Minibinder design against a Verrucomicrobiales thioredoxin family protein

The chemical problem at this site was how to hold a surface made largely of loops. Glycines and prolines left much of it with little more than backbone and small rings to offer, and beside them lay aromatic side chains and several charges. A binder had to cover the nonpolar patches without stranding the polar groups among them.

The target, a thioredoxin family protein from Verrucomicrobiales, possibly a single domain of it: MKSRILRWAIATVTLTTPLHAEFRTWTSTEGSKIQAEFVKVENESVTLKLLNGSISTFPESKLSQADQEFIKSSQTTVAAPSASTEKEKPTVPENRKAKWLTRMDKAKQESEETGLPIFVLFTGTTWCPYCIKLEKAVFSEKEFKSYANQHLVLLMLDFGPGGTPNNRRDEKLAKEFGVKGFPTYFLTNSEGKQLASGGYHDGITPSEFAKWVDSNASKS

The starting design, a helical minibinder of 93 residues: MLSREELAEEVLELLEQFEEVEEKYKQIAEQSEDDDDDEIKKQLGKMAYQLYKQMVSLMQQNGVSAEKIEEFGQVFSQKSYEQLVEFVERLSQ

This is the structural model for those sequences.
């Protein structure tokens, strides 16, 4: 008979209560207990976020009746504290291939989904001599592409001769970021807050660039 | 072979052609909503870059130092026509 599977969760969770999250004890129909924050219920499945940040999803029917009633009242009672966010933990797929996006709103969305910073490049791919040199020295190299797949969301804002904007959206971004010349690039968080800036210099390499990103990505 | 004044005049003529390309690009970009006319805009960008290369070649052929040509490339990348004209005028001094 078996079974001792039931008790593991309870033993591990002594929590230092003072956290901001509304963690509570969830009990399964088999009596096992875990400490977790309610995230959502969808399609008869409950998603909980454990103290270690892990996300767990399972059929709502596996929860005790009391926990099922708690979920039901949370859905029907519009309380200010129902601030449980559905947001999943950011992850970077192992097979991810970074692509050059052209829209900041899409870059922010991918940055939220992956947890990666945004590399915002203001460039002139057809006319700008230093922009062409930077592309050749860094962005076309396999080492950069491999690094970006796991470390960056890529945003390219391409401008015409003399820095002529192609649209009002990109013109507004260049003014907001204070761009004075090309190429100019920035590292931002998922909300578009600038973490670092840079440009071209002779001798720039993919590995120097990767070190620059690593040094600045931790500045959330 | 060109005097400094002749060189500055020849580079300035190329720079004026660059300004014409820039103005055409601007007109098309203002008339386009997002992502339109990419091929025409790409060709205008390539024309602007060819004019840049012609200006650099002309300066190289007439003894302008590599350091000054590097400075020109930096100014050219900074989207300032006024600074480009000032650079070219200094060639005659």

All structures were computed, and every effect on binding was a judgement drawn from a modelled interface rather than a measurement.

At the start, the binder's first helix lay along the target loop from G160 to N166, its second met W127 and P129, and its third reached Y130 and F182. Every residue numbered above 100 here belongs to the target. Each design was made from, and compared with, the best one so far, called the template.

1. S77A with K79L likely made the binder much looser than the template. S77, in the third helix, had shared a backbone hydrogen bond with target F182, whereas A77 rested against W127. In the following loop, K79 had lain against G162, G163 and F182, and L79 found no lasting partner. Alanine can make the same backbone bond as serine, so its loss suggested that this segment had shifted. Neither mutation could be blamed alone, and neither was kept.

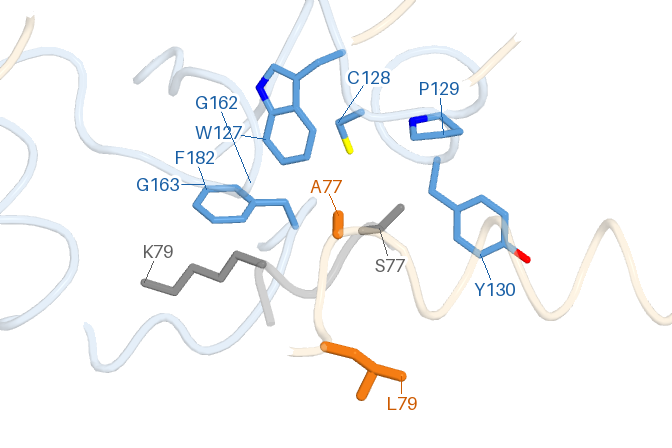
S77A and K79L near target W127, G162, G163 and F182, with old side chains in gray, new ones in orange and target residues in blue. Throughout, dashed lines are the polar contacts of just the one model drawn; the text goes by what most predictions agree on, which may be fewer bonds.

2. V21I and Q74Y together were predicted to help binding. In the first helix, V21 had made no regular contact, and I21 just grazed target P161. In the third, Y74 lay against Y130 as glutamine had, but with a ring that plausibly offered a broader face to the target's ring. Binder D35 also gained salt bridges to R103 and R169. The credit could not be divided, and both mutations entered the template.

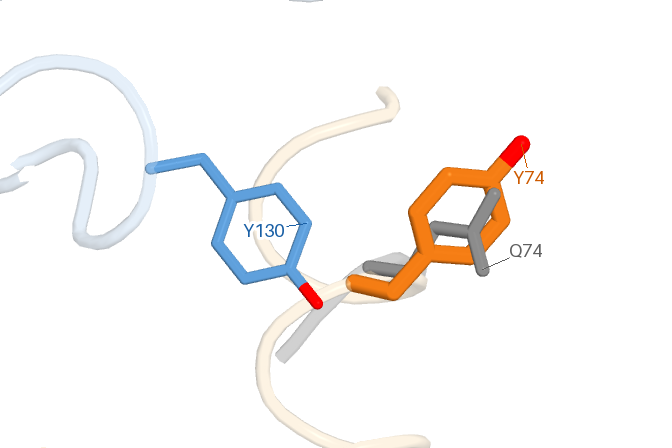
Q74Y beside target Y130.

3. The modelled interaction of the A8V, E70D variant gained strength over the template. Position 8, in the first helix, stayed clear of the target with either side chain. E70, in the third, had hydrogen-bonded to target Y130 and paired with K133, but also sat near the like charge of D202. The shorter D70 only brushed Y130 and K133. Less repulsion may have helped, although the thinner contacts did not readily explain a gain. Both mutations were carried forward.

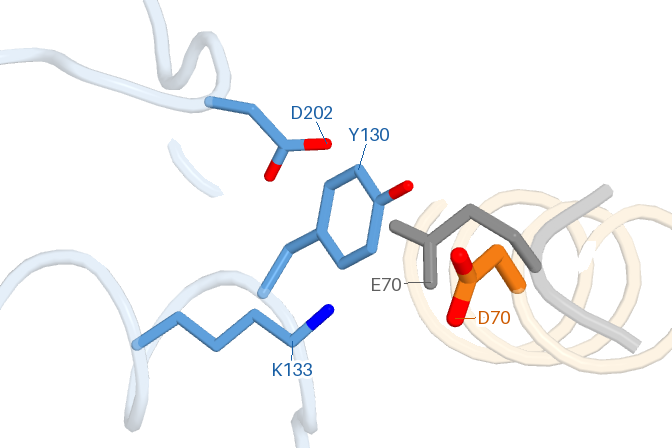
E70D with target Y130, K133 and D202.

4. K79A likely made the binder tighter. In this template the loop lysine no longer held a consistent contact, whereas alanine settled against target G162 and F182. A methyl group can approach a glycine backbone closely without burying a charge, which may be why it suited this spot. Binder D70 also formed a hydrogen bond to Y130. This design became the template.

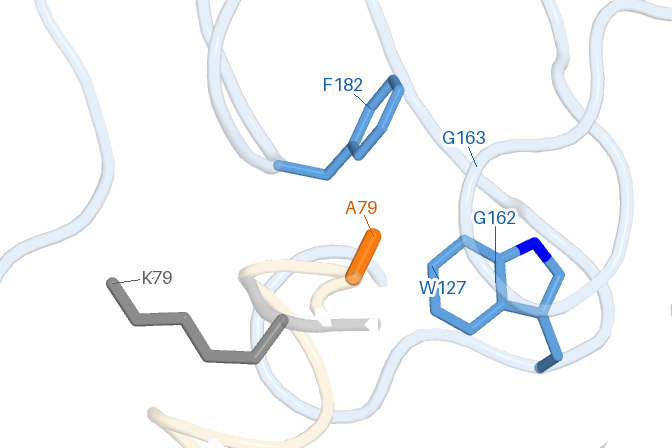
K79A among target W127, G162, G163 and F182.

5. E22Q with Q61E left predicted binding about where it was. Q22, in the first helix, covered target P161 and G162 just as glutamate had, suggesting that the side chain's carbons mattered more than its charge. Position 61, in the second helix, was off the interface before and after. The template was retained.

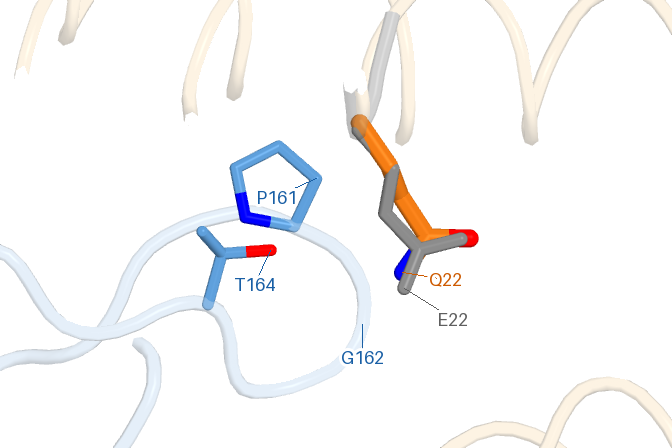
E22Q near target P161, G162 and T164.

6. The Y74F variant roughly kept the template's computed strength. Phenylalanine lay against target Y130 as tyrosine had. Because this mutation removed only the hydroxyl, that group appeared dispensable for the contact. With nothing gained, Y74 stayed.

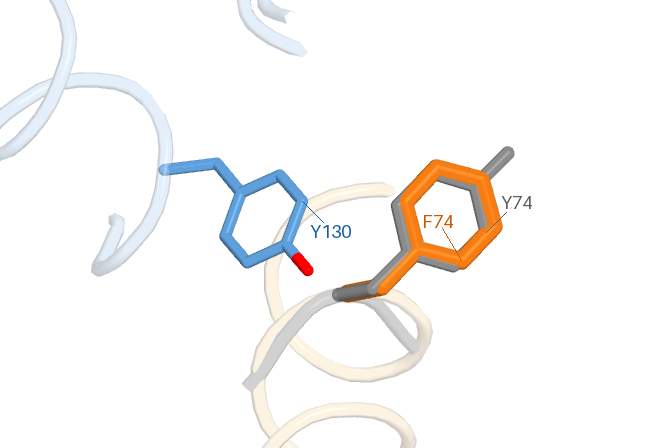
Y74F beside target Y130.

7. K42S with Y74V likely loosened binding a great deal. Position 42, in the second helix, only skimmed target T126 either way. V74 still touched Y130, but binder D70 lost its side-chain hydrogen bond to Y130 and its salt bridge to K133, and Q78 lost its bond to the F182 backbone. A short, branched side chain may have seated the third helix less well than a ring, though K42S could have contributed. Both were dropped.

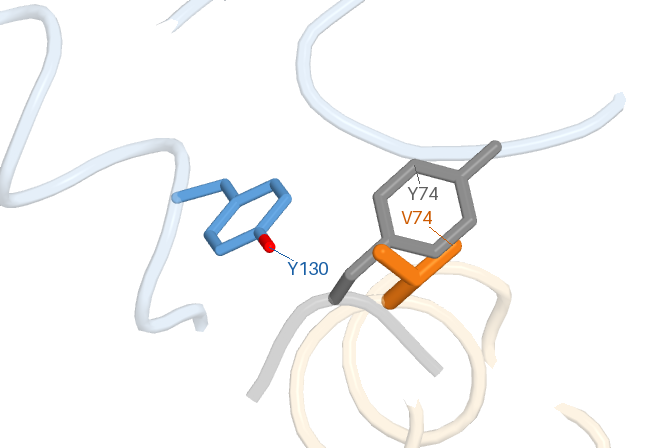
Y74V beside target Y130.

8. Y49S was predicted to hurt binding. The tyrosine, in the second helix, had covered target W127 and I132, while serine merely grazed T126. New contacts appeared elsewhere, including binder F18 against W127 and S32 against N167, but they did not make up the difference. Serine was probably too small to cover this nonpolar patch, and Y49 was retained.

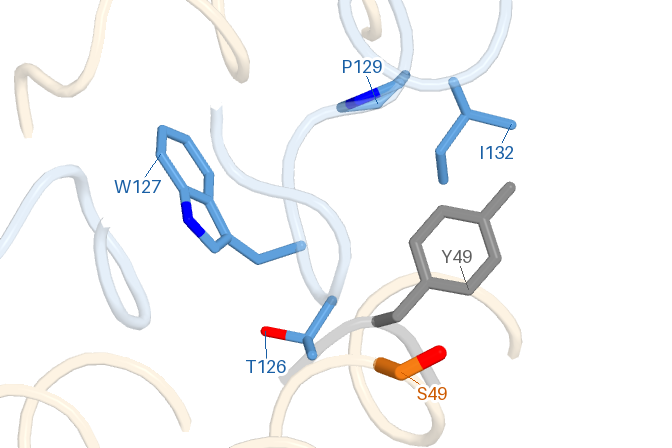
Y49S with target T126, W127, P129 and I132.

9. The D36A, A79L variant lost modelled strength against the template. Loop position 36 had no lasting target contact in either form. L79 gave up alanine's contacts with target G162 and F182, and although binder S77 gained contacts with W127 and F182, D70 lost its polar links to Y130 and K133. As in design 1, leucine failed to settle here, perhaps because of its bulk, but again it had not been tested alone. The template stood.

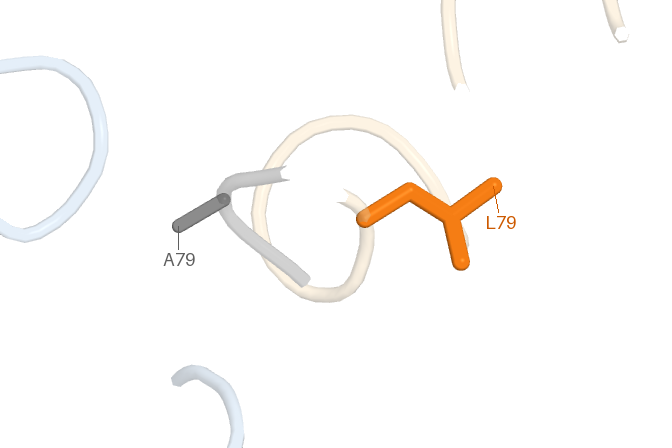
A79L with the old binder laid onto the new pose, and no target residue close enough to be drawn.

10. D34Y with Y74T likely made a far looser binder. In the loop after the first helix, Y34 kept aspartate's contact with target R169 and added N167, but removed a negative charge beside an arginine. T74 touched Y130 and even hydrogen-bonded to it. However, the D70 salt bridge to K133 and the Q78 bond to F182 vanished, as they had with V74. That repetition pointed toward the missing ring without clearing D34Y, and neither mutation was kept.

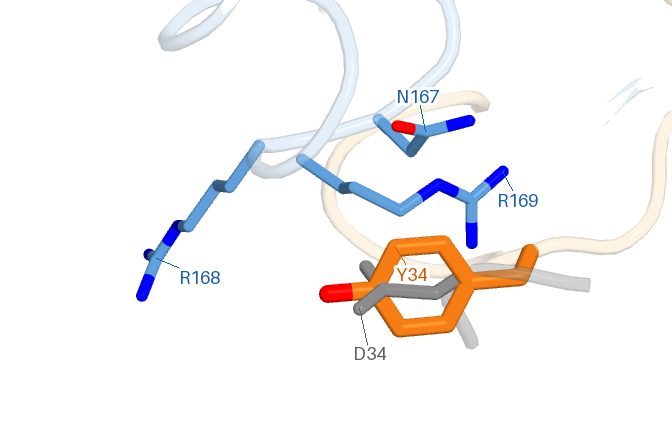
D34Y near target N167, R168 and R169.

11. E30Y and Y74N together were expected to harm binding. E30, in the first helix, had been at the fringe of target R168, and Y30 made only glancing contact with P165, R168 and E171. N74 still met Y130, while binder E22 came away from P161 and G162. The result fitted a preference for a ring at position 74, although the two effects could not be separated. The template was unchanged.

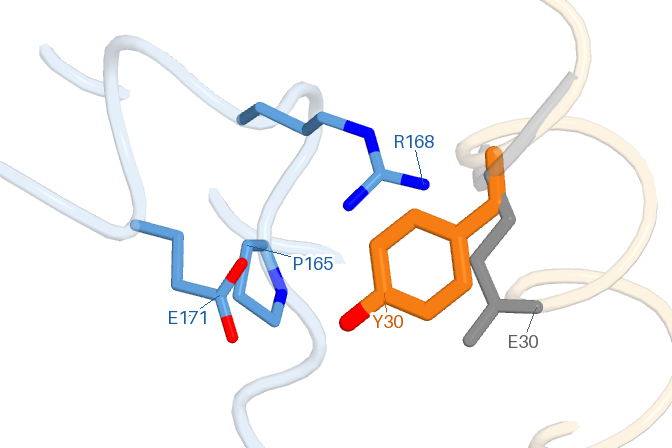
E30Y near target P165, R168 and E171.

12. The Y49K variant was computed to interact more weakly than the template. Lysine abandoned target W127 and I132 and only brushed T126, and the same new contacts appeared elsewhere as with serine. Length alone was therefore an unlikely substitute for tyrosine: a flexible chain with a charged tip seemed as poorly matched to this patch as a small polar one. Y49 stayed.

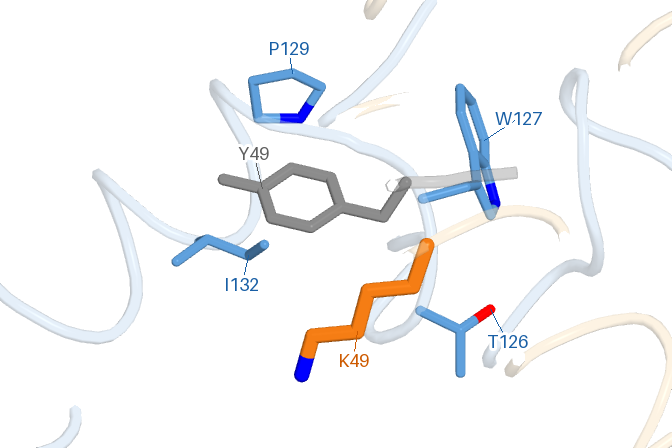
Y49K with target T126, W127, P129 and I132.

13. E22L likely made the binder neither tighter nor looser. Leucine kept the contact with target P161 but not with G162. Binder F18 also slipped off both residues, and A29 left N166. A nonpolar side chain against proline may have offset those losses, but the contacts did not settle the question. The mutation was not adopted.

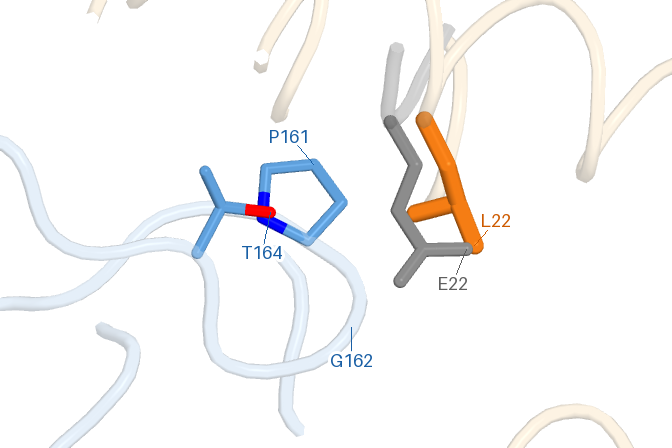
E22L near target P161, G162 and T164.

14. K42R with F76L made no appreciable difference to predicted binding. Arginine, like lysine, stayed at the edge of target T126. In the third helix, F76 had spanned W127 and P129, and L76 held only P129. A sizeable aliphatic side chain thus seemed adequate here, at least alongside R42. The template was kept.

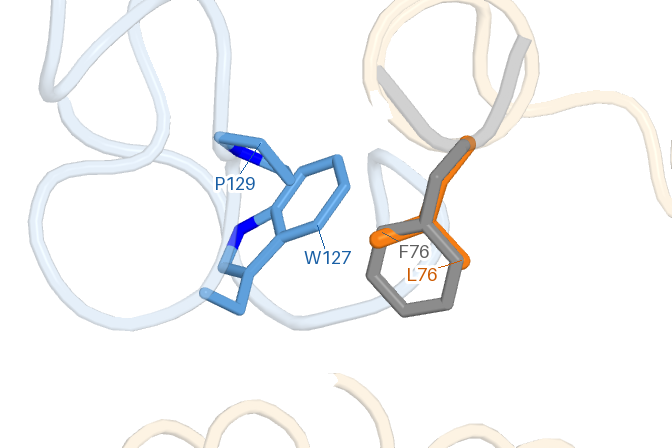
F76L near target W127 and P129, with the old binder laid onto the new pose.

15. The G45S, Y52P variant lost predicted strength. Both positions lay in the second helix. G45 had sat lightly against target T126, W127 and P161, and serine leaned on T126. Y52 had covered P129, whereas proline only grazed W127. Binder Y49 also lost W127 and I132, and the new contacts seen in designs 8 and 12 returned. Proline may have distorted the helix, or serine may have crowded a close approach. Both were discarded.

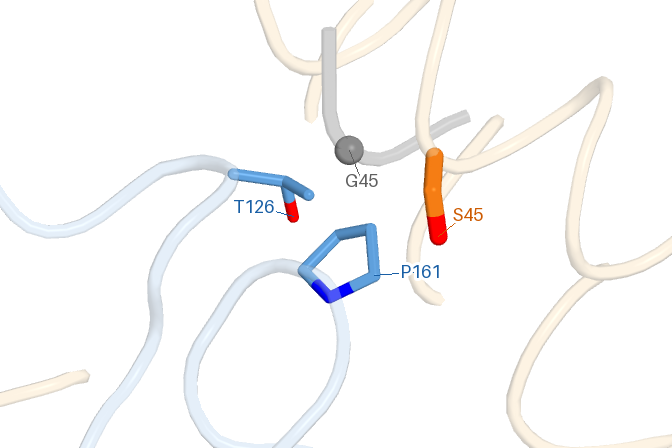
G45S near target T126 and P161.

16. G73R likely made the binder looser. The glycine, in the third helix, had lain just within reach of target P129 and Y130. Arginine placed a positive charge near K133, and binder D70 lost both its salt bridge to that lysine and its hydrogen bond to Y130. Repulsion and added bulk were both plausible causes. G73 was retained.

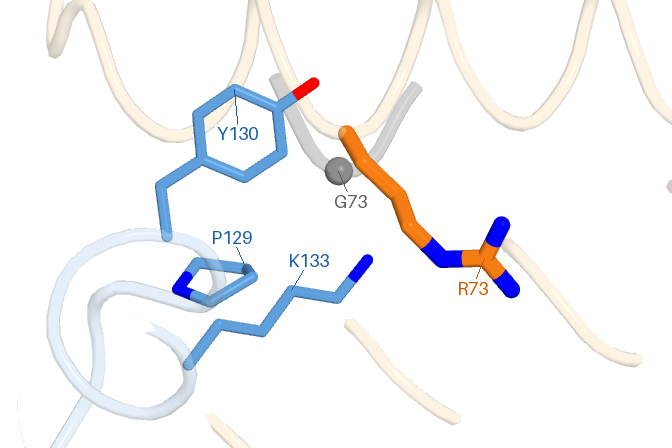
G73R with target P129, Y130 and K133.

17. E30Y with A79W was predicted to hurt binding badly. Y30 made a backbone hydrogen bond to target R168, but W79 touched only G162 and lost F182. Binder F18 also left G162, and A29 left N166. The large ring system may have wedged the binder away from this loop, consistent with alanine's advantage at position 79. E30Y had also been present in the weaker design 11, so the cause remained uncertain. Neither was carried forward.

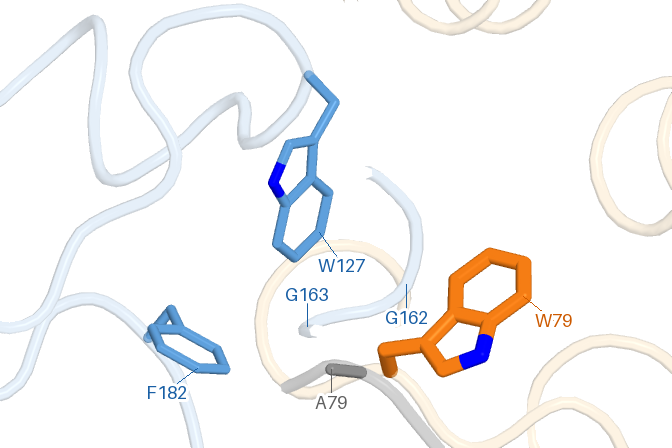
A79W among target W127, G162, G163 and F182.

18. The E22Q, Y52F variant about matched the template's modelled strength. Q22 stayed against target P161 and hydrogen-bonded to its backbone, though it no longer covered G162. F52 lay on P129 as tyrosine had, suggesting that this contact did not need the hydroxyl. The template stood.

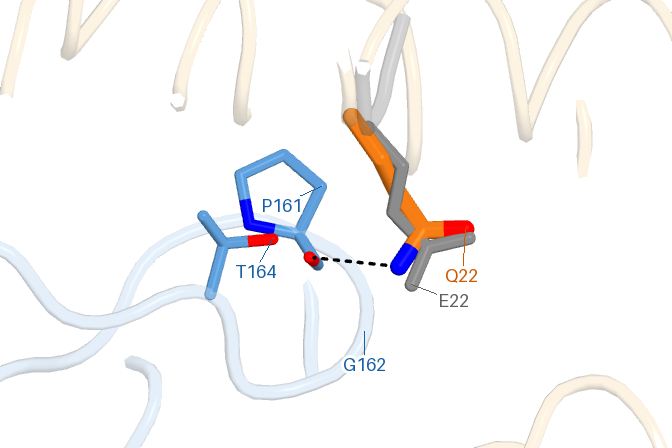
E22Q near target P161, G162 and T164.

The best overall was design 4, which carried A8V, V21I, E70D, Q74Y and K79A. Its interface was modelled with confidence, and it was predicted to bind far better than the starting design.

Its sequence: MLSREELVEEVLELLEQFEEIEEKYKQIAEQSEDDDDDEIKKQLGKMAYQLYKQMVSLMQQNGVSAEKIDEFGYVFSQASYEQLVEFVERLSQ

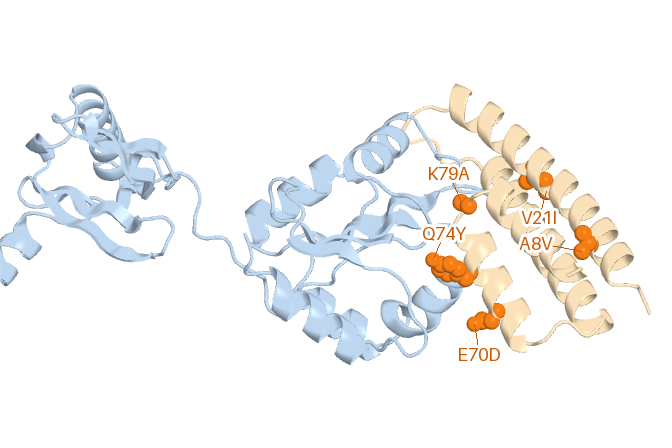
The final complex, with the target in pale blue, the binder in pale orange and side chains that differ from the start as orange spheres.

The predictions favored a binder that laid rings over the target's exposed nonpolar side chains. The clearest case was Y49 against W127 and I132, where serine and lysine each fell short. Position 74 appeared to want tyrosine or phenylalanine against Y130, although valine, threonine and asparagine were tried only alongside other mutations. Around P129 there was more latitude, with phenylalanine tolerated at 52 and leucine at 76.

Where the binder came close to target backbone, the predictions favored small side chains: alanine at 79 against G162 and F182, and glycine over arginine at 73. In the best model, F18, Y25 and A48 enclosed P161 together with position 22, which accepted glutamate, glutamine or leucine. Polar links completed the interface, from Y25 and K41 to N166, from S77 and Q78 to the F182 backbone, and from D70 to Y130 and K133, despite the nearby D202. The predictions argued against a positive charge facing K133 and the loss of the ring at 49 and, less directly, against losing the ring at 74, adding bulk at 79 or placing proline in the second helix.